The starting design was an antibody Fv directed at a DUF465 domain-containing protein from Pseudomonadota.

Target: MVESDDEITQALLASSEDFKRLYQKHRGLKDHVHQANTGALPLDDISLENLKKQKLLLKDRMATMIKTYRDRKLAIRG

Starting Fv: VH: QVQLQQSGAELMKPGASVKISCKSTGYTFTSYWMEWIKQRPGHGLEWIGEIDPGNGNTNYNEKFKGKATFTADTSSNTAYMQLSSLTFEDSAVYYCARGPGRYIGDLLAYWGQGTSVTVSS VL: DIVMTQSPSSLSASLGGRVTITCKASQDILGLLGWYQHRPGKGPRLLIHYTSILHPGIPSRFSGGGSGRDYSFNISNLEPEDIATYYCLQFLLRPTFGGGTKLEIK

Co-folded model of the target and the binder:
Amino acid sequence: MVESDDEITQALLASSEDFKRLYQKHRGLKDHVHQANTGALPLDDISLENLKKQKLLLKDRMATMIKTYRDRKLAIRG
Amino acid sequence: QVQLQQSGAELMKPGASVKISCKSTGYTFTSYWMEWIKQRPGHGLEWIGEIDPGNGNTNYNEKFKGKATFTADTSSNTAYMQLSSLTFEDSAVYYCARGPGRYIGDLLAYWGQGTSVTVSS
Amino acid sequence: DIVMTQSPSSLSASLGGRVTITCKASQDILGLLGWYQHRPGKGPRLLIHYTSILHPGIPSRFSGGGSGRDYSFNISNLEPEDIATYYCLQFLLRPTFGGGTKLEIK
Repeated sequence: MVESDDEITQALLASSEDFKRLYQKHRGLKDHVHQANTGALPLDDISLENLKKQKLLLKDRMATMIKTYRDRKLAIRG
Repeated sequence: QVQLQQSGAELMKPGASVKISCKSTGYTFTSYWMEWIKQRPGHGLEWIGEIDPGNGNTNYNEKFKGKATFTADTSSNTAYMQLSSLTFEDSAVYYCARGPGRYIGDLLAYWGQGTSVTVSS
Repeated sequence: DIVMTQSPSSLSASLGGRVTITCKASQDILGLLGWYQHRPGKGPRLLIHYTSILHPGIPSRFSGGGSGRDYSFNISNLEPEDIATYYCLQFLLRPTFGGGTKLEIK
């Protein structure tokens, strides 16, 4: 059976310290950006855009790790 | 004002244990991880690990597992690091620093003054 | 672990001058890098975080840049209080520091 991205995320959280750190960092940036966007946390425009870019790059890095995990599982089975 | 006040210098014998304290004021102690950093003369800075005072969770650099033990006391807003089975290589200045919380922008912005540990026979 | 290679290990420069310090990471750190000043007897002082964002209260003569694996830090208009050791720190993953750069003013 092909595992979902959510199932792979839980597997990586349990087995990969690197993934766990990226996940925690991404959650923190997501919350920070949200509070800045609603006005609850004032940031200048340049700092906010840098944090949004870093959040997106973290998300892309985690997506790559999920794809690598899936590709390894499929190769083992095939 | 955010302040991290560390305990004083320690002169220790090989094989002993030492416990370094880091008292926090000026912020919500349980909202941020506490980081511990080692500096040996001529060797720069090395991350030892971290503790979340809110739930007691820890992460250790593998190099320091078995050497360092972190605890936190939320009633006194004080984090502790115990170093066991001291050797001459443990002679260093040790820092606490406030780590991540809800807002990443504060990562390692506030450090203690350092605690010197000297191990000699 | 992500290895941070910091260059040079020491610098000597004149008052009013300019210096550049570099850090190279062993993998892309996505701009999650800070620069610290360390004077003996004190804790390190954050100067710049997220590659280029000045920490509040830090003079604009300090600056940083870079991306991917390659990062730089500059001090212009050197002053006597700038005598210190400077470190980069990556905080994408388990924190790791560069080896440090000892700055002296001649």

Numbering is sequential along each chain; H: and L: mark heavy and light chain residues, and unprefixed residues are the target's. All structures and changes in binding here were predicted, never measured.

The Fv sat on a largely helical surface. In CDR-H3, H:Y103 lay against H32, Q35 and L41, and H:I104 against L29, while H:E50 formed a salt bridge with R21. CDR-L1 reached K25, L57, L58 and R61, CDR-L2 covered S47, L51 and Q54, and CDR-L3 met D18, R21, L22 and K25.

## Variant 1

Y to Q at position H:103 outperformed the starting design in silico. The tyrosine's packing on H32, Q35 and L41 gave way to a glancing contact with D31, and L:R94 came near the like-charged R21. These contacts did not explain the gain. The variant became the current lead.

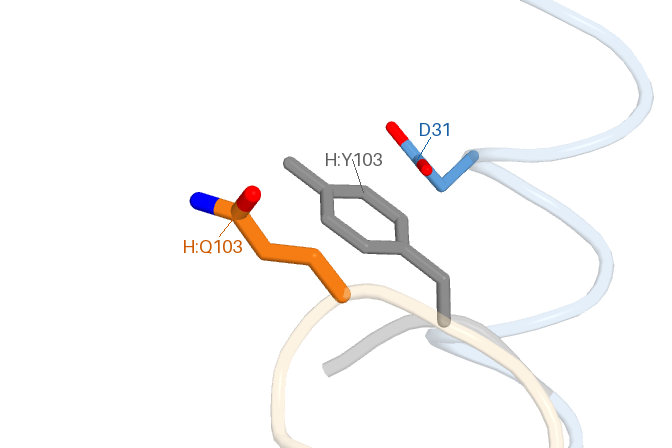
Y to Q at H:103 near D31, with the old binder overlaid on the new pose (old side chain gray, new orange, target residues blue). These views use one predicted model apiece and draw its polar contacts as dashes; the text goes by what most predictions agree on, which may be fewer bonds.

## Variant 2

Combining Q to Y at H:103, G to L at L:31 and F to D at L:91 was expected to hurt badly. The aspartate made salt bridges with R21 and K25 but gave up the phenylalanine's packing and backbone hydrogen bond to K25. L:L31 traded a backbone bond to Q54 for packing, and H:Y103 found no stable partner. The new charge pairs apparently could not offset the other changes.

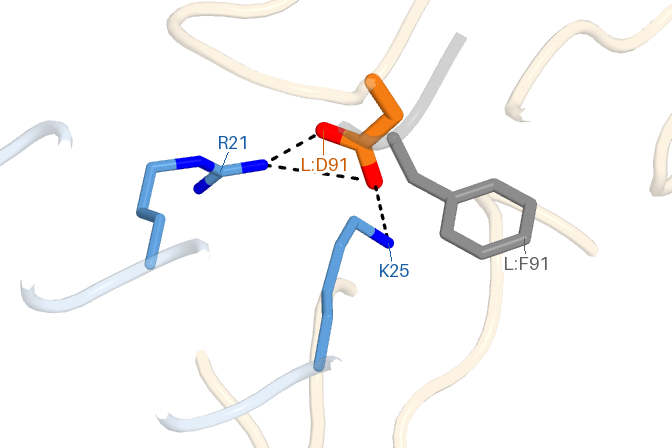
F to D at L:91, with R21 and K25.

## Variant 3

P to L at H:100 with L to N at L:32 was superior by the score, and both were carried forward. L:32 exchanged packing on K25 and L58 for a hydrogen bond to Q54, plausibly a good use of a small amide. H:I104 gained contacts with R21 and Q24. H:100 had no lasting target contact either way, but may have contributed through loop shape.

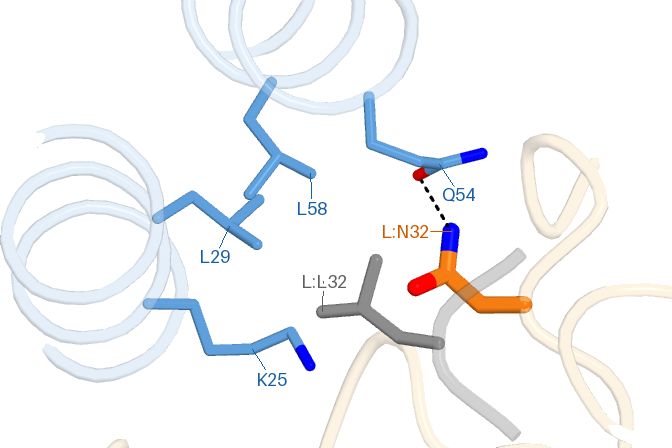
L to N at L:32, with K25, L29, Q54 and L58.

## Variant 4

Q to W at H:103 plus G to F at H:105 underperformed the current lead by a wide margin in silico. The tryptophan added H32 to the glutamine's contacts with G28 and L29. However, H:105 lost its backbone hydrogen bond to K25 and H:I104 left R21, suggesting that the two rings together unsettled the loop.

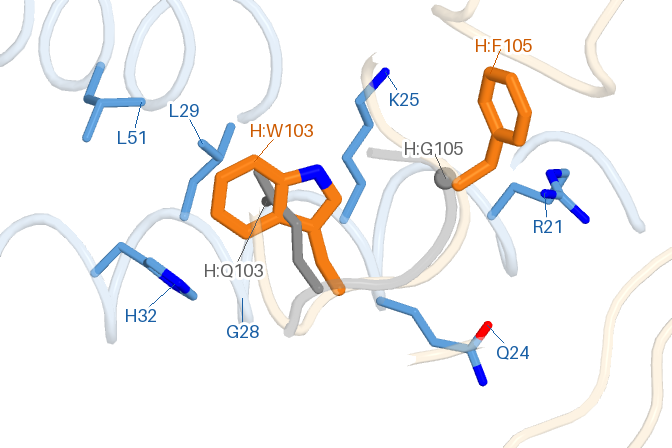
Q to W at H:103 and G to F at H:105, with R21, K25, G28, L29 and H32.

## Variant 5

N to D at H:57, Q to W at H:103 and G to F at H:105 were together far inferior by the score. The tryptophan made hydrogen bonds to H32 and the G28 backbone and reached L51, while H:57 stayed off the target. Despite the richer contacts at H:103, the backbone bond from H:105 to K25 was again missing.

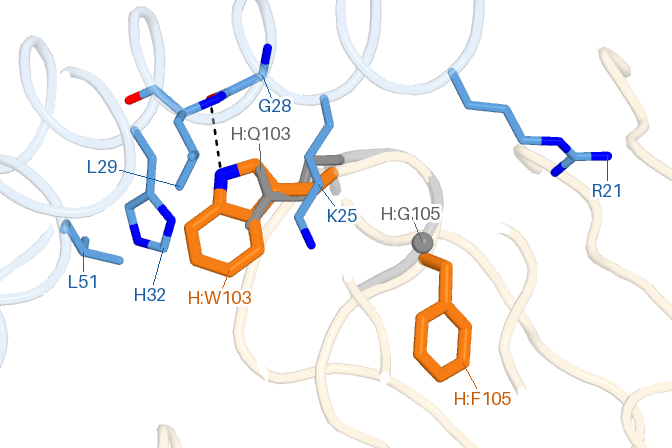
Q to W at H:103 and G to F at H:105, with K25, G28, H32 and L51.

## Variant 6

N to H at L:32 was expected to hurt. The histidine rested on L58 instead of hydrogen bonding to Q54, and L:L30 also lost its backbone bond to Q54. Packing gained nearby seemed a poor substitute for these polar links.

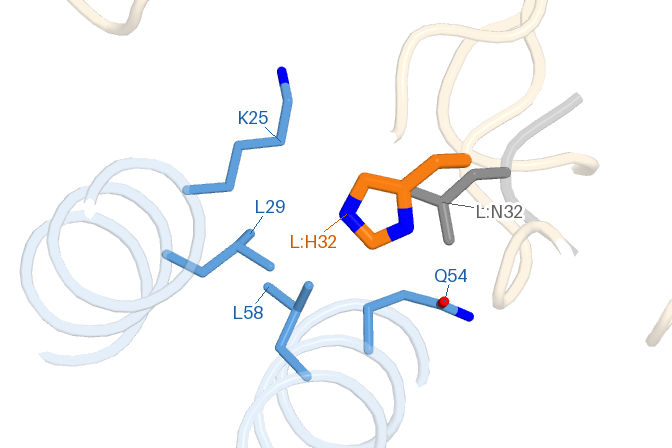
N to H at L:32, with Q54 and L58.

## Variant 7

Y to L at L:50 underperformed heavily in silico. The tyrosine had spanned N50, L51 and Q54, whereas leucine reached only Q54, and L:I53 also came away from N50. A broad, flat ring probably covered this patch better than a shorter, branched side chain could.

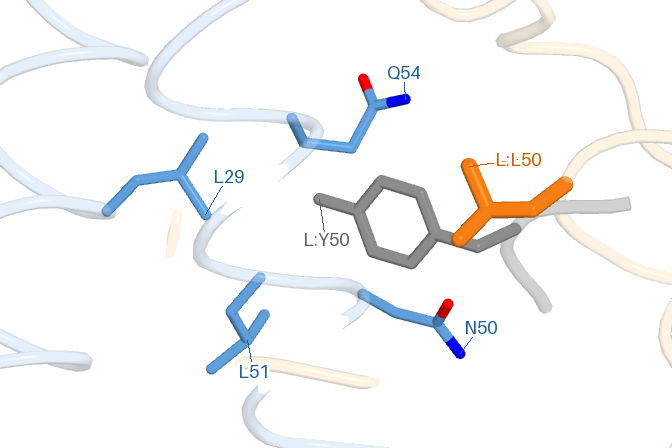
Y to L at L:50, with N50, L51 and Q54.

## Variant 8

N to D at H:57 with G to F at H:105 was inferior by the score. The phenylalanine lay against R21 and kept the backbone bond to K25, and H:R102 paired with D31. Against that, H:E50 lost its salt bridge to R21, and L:L30 lost Q54 and L57. Variant 5 differed only by H:W103 and fell further, implicating the tryptophan there.

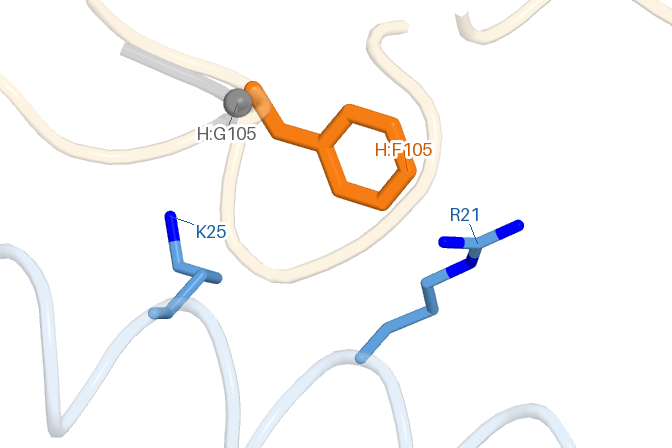
G to F at H:105, with R21 and K25.

## Variant 9

A large drop in binding was predicted for N to D at H:55, Q to W at H:103 and G to F at H:105. The tryptophan touched only G28, and H:55 made no lasting contact. As in the other variants pairing these two rings, H:105 lost its backbone bond to K25.

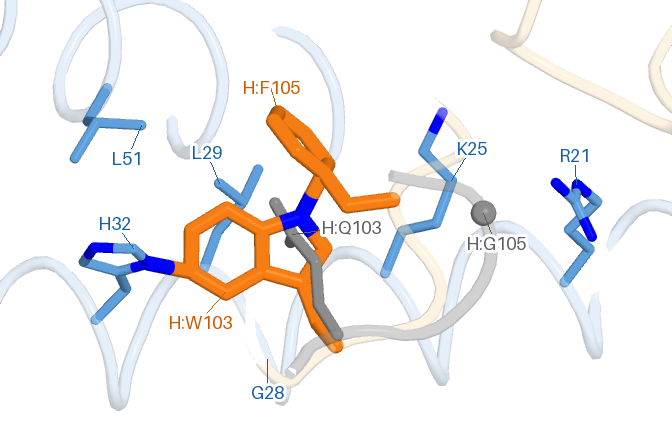
Q to W at H:103 and G to F at H:105, with K25 and G28.

## Variant 10

L to D at L:30, G to R at L:31 and L to P at L:92 were jointly expected to hurt severely. Neither new charge found a partner. L:30 lost Q54, L57 and R61, and L:92 swapped packing on L22 for a backbone bond to R21. The pose shifted, perhaps because two hydrophobic anchors went at once.

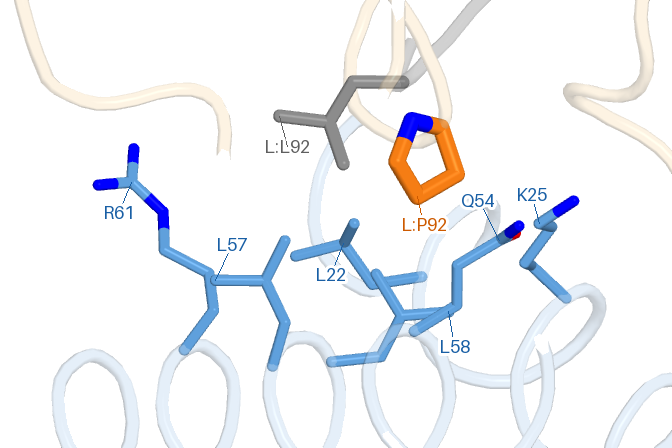
L to P at L:92, with L22, Q54, L57 and R61.

## Variant 11

Q to Y at H:103 with I to G at H:104 underperformed in silico. The tyrosine added packing on K25, but glycine could only graze the surface that isoleucine had covered across R21, Q24 and K25. Losing that side chain was a plausible cost, though it was not tested alone.

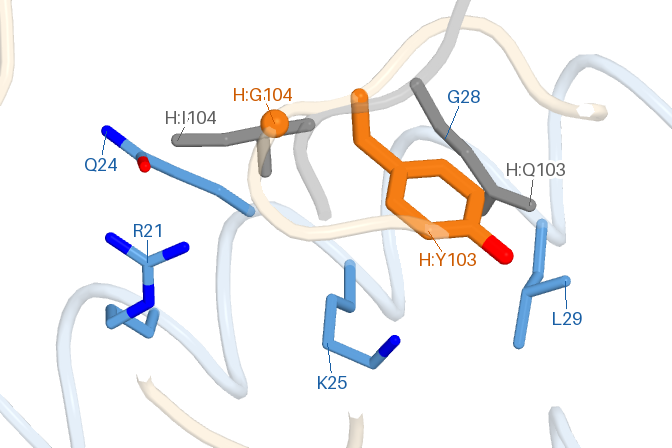
Q to Y at H:103 and I to G at H:104, with R21, Q24 and K25.

## Variant 12

The variant carrying Q to R at H:103, G to S at H:105 and L to I at L:93 was inferior by the score. L:I93 preserved the contacts with D18 and L22, so the trouble more likely lay in CDR-H3. There the arginine only brushed G28, the serine lacked the backbone bond to K25, and H:I104 moved from R21 and Q24 to L29 as the pose shifted.

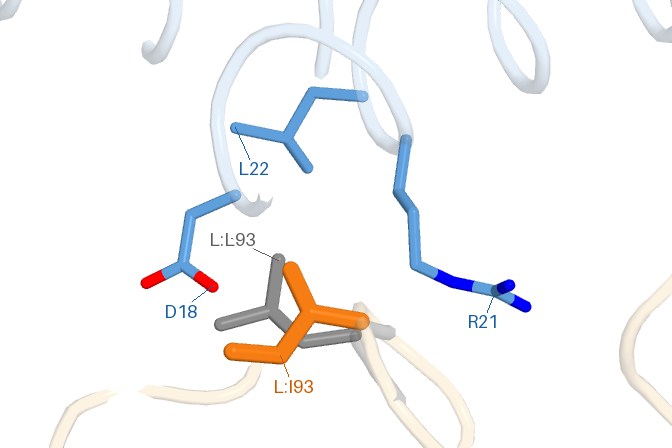
L to I at L:93, with D18, R21 and L22.

## Variant 13

Q to Y at H:103, I to M at H:104 and I to N at L:53 fell far below the current lead by the score. The tyrosine matched the glutamine's contacts, methionine missed K25, and L:N53 loosened the contact with N50. These modest losses did not fully explain so large a drop.

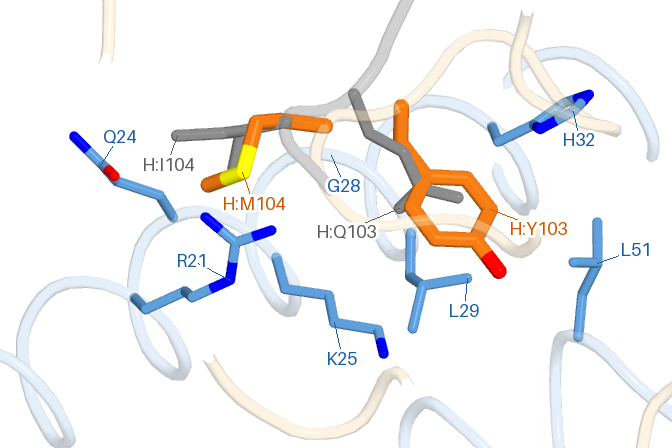
Q to Y at H:103 and I to M at H:104, with R21, Q24, K25, G28 and L29.

## Variant 14

F to Y at L:91 and L to V at L:93 were together expected to hurt. Both positions kept their contacts, but L:L30 and L:N32 lost their hydrogen bonds to Q54, and H:I104 left R21. Even conservative mutations seemed able to disturb neighbouring loops.

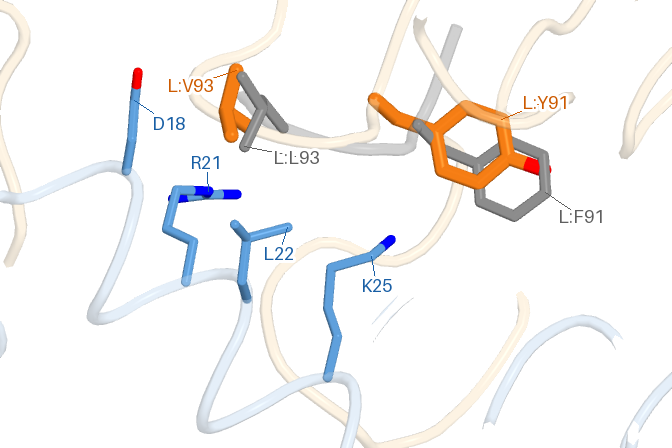
F to Y at L:91 and L to V at L:93, with D18, L22 and K25.

## Variant 15

N to D at H:57, G to F at H:105 and L to P at H:108 outperformed the current lead in silico, and all were kept. H:F105 lay on R21 with its backbone bond to K25 intact, and H:N59 hydrogen bonded to R21 as the H:E50 salt bridge disappeared. H:S31 and H:Y32 newly reached L41.

Only the proline separated this design from variant 8, so it made the difference in this background. Having no stable target contact, it may have acted by stiffening CDR-H3.

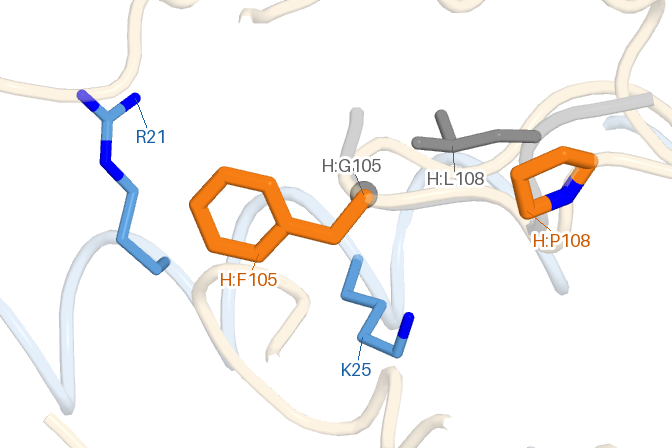
G to F at H:105 and L to P at H:108, with R21 and K25.

## Variant 16

S to I at H:31, Y to L at H:32 and L to F at L:92 sharply underperformed the new lead in silico. H:I31 still met L41 and L:F92 still met L22, while H:L32 scarcely reached L41. That one weakened contact left the size of the loss largely unexplained.

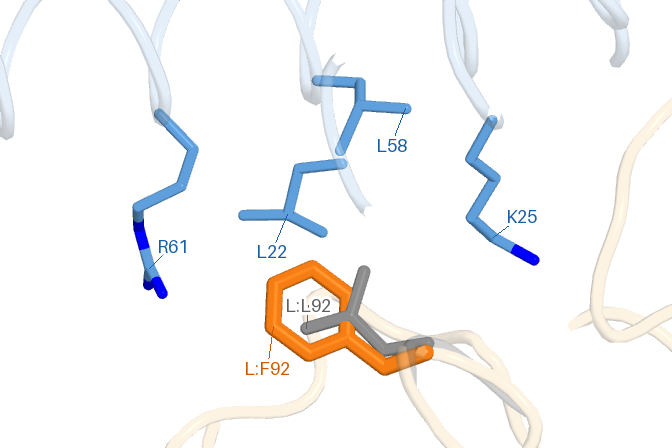
L to F at L:92, with L22.

## Variant 17

Q to D at H:103, L to E at L:30 and N to L at L:32 proved far inferior by the score. L:E30 gained a salt bridge with R61 but gave up packing on L57 and R61. H:103 and L:32 lost their hydrogen bonds to K25 and Q54, respectively. The pose shifted and CDR-H1 left L41, so the new charge pairing appeared insufficient compensation.

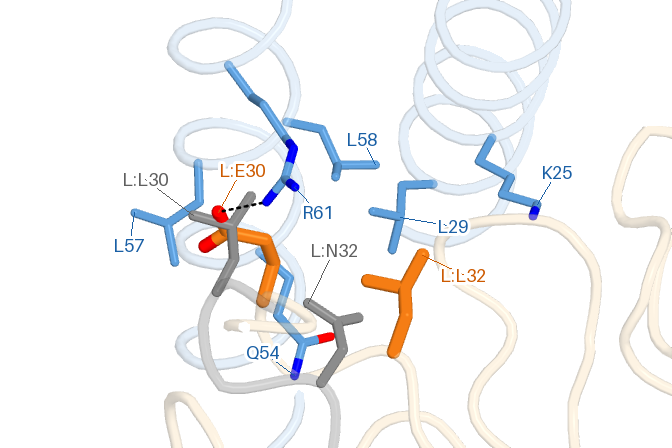
L to E at L:30 and N to L at L:32, with Q54, L57 and R61.

## What the predictions favored

Variant 15 was the best design overall, far superior to the start by the score and with a confidently predicted interface. It carried H:D57, H:L100, H:Q103, H:F105, H:P108 and L:N32.

Final Fv: VH: QVQLQQSGAELMKPGASVKISCKSTGYTFTSYWMEWIKQRPGHGLEWIGEIDPGNGDTNYNEKFKGKATFTADTSSNTAYMQLSSLTFEDSAVYYCARGLGRQIFDLPAYWGQGTSVTVSS VL: DIVMTQSPSSLSASLGGRVTITCKASQDILGNLGWYQHRPGKGPRLLIHYTSILHPGIPSRFSGGGSGRDYSFNISNLEPEDIATYYCLQFLLRPTFGGGTKLEIK

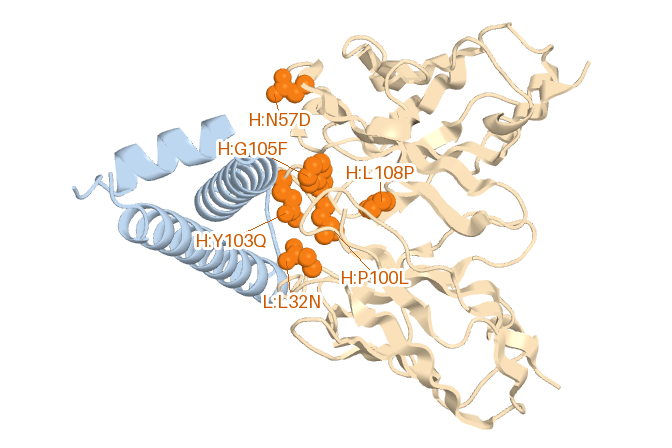
The final complex, with the target pale blue, the binder pale orange and side chains differing from the start as orange spheres.

The predictions favored a CDR-H3 fitted closely around R21 and K25. That meant glutamine at H:103 hydrogen bonding to K25, isoleucine at H:104 lying along R21, Q24 and K25, and phenylalanine at H:105 on R21, paired with proline at H:108. Backbone bonds from H:104, H:105 and L:91 converged on K25, while H:R102 paired with D31 and CDR-H1 covered L41.

On the light chain, they favored a small amide at L:32 for Q54 and a broad aromatic at L:50 across N50, L51 and Q54. Leucines at L:30, L:92 and L:93 covered L57 and L22, with L:D28 pairing with R61, although those leucines were changed only in combinations.

The predictions argued against tryptophan at H:103 beside H:F105, and against losing the hydrogen bonds to K25 and Q54. Despite the basic surface, variants that swapped hydrophobic contacts for acidic side chains fared poorly in silico, even when new salt bridges formed.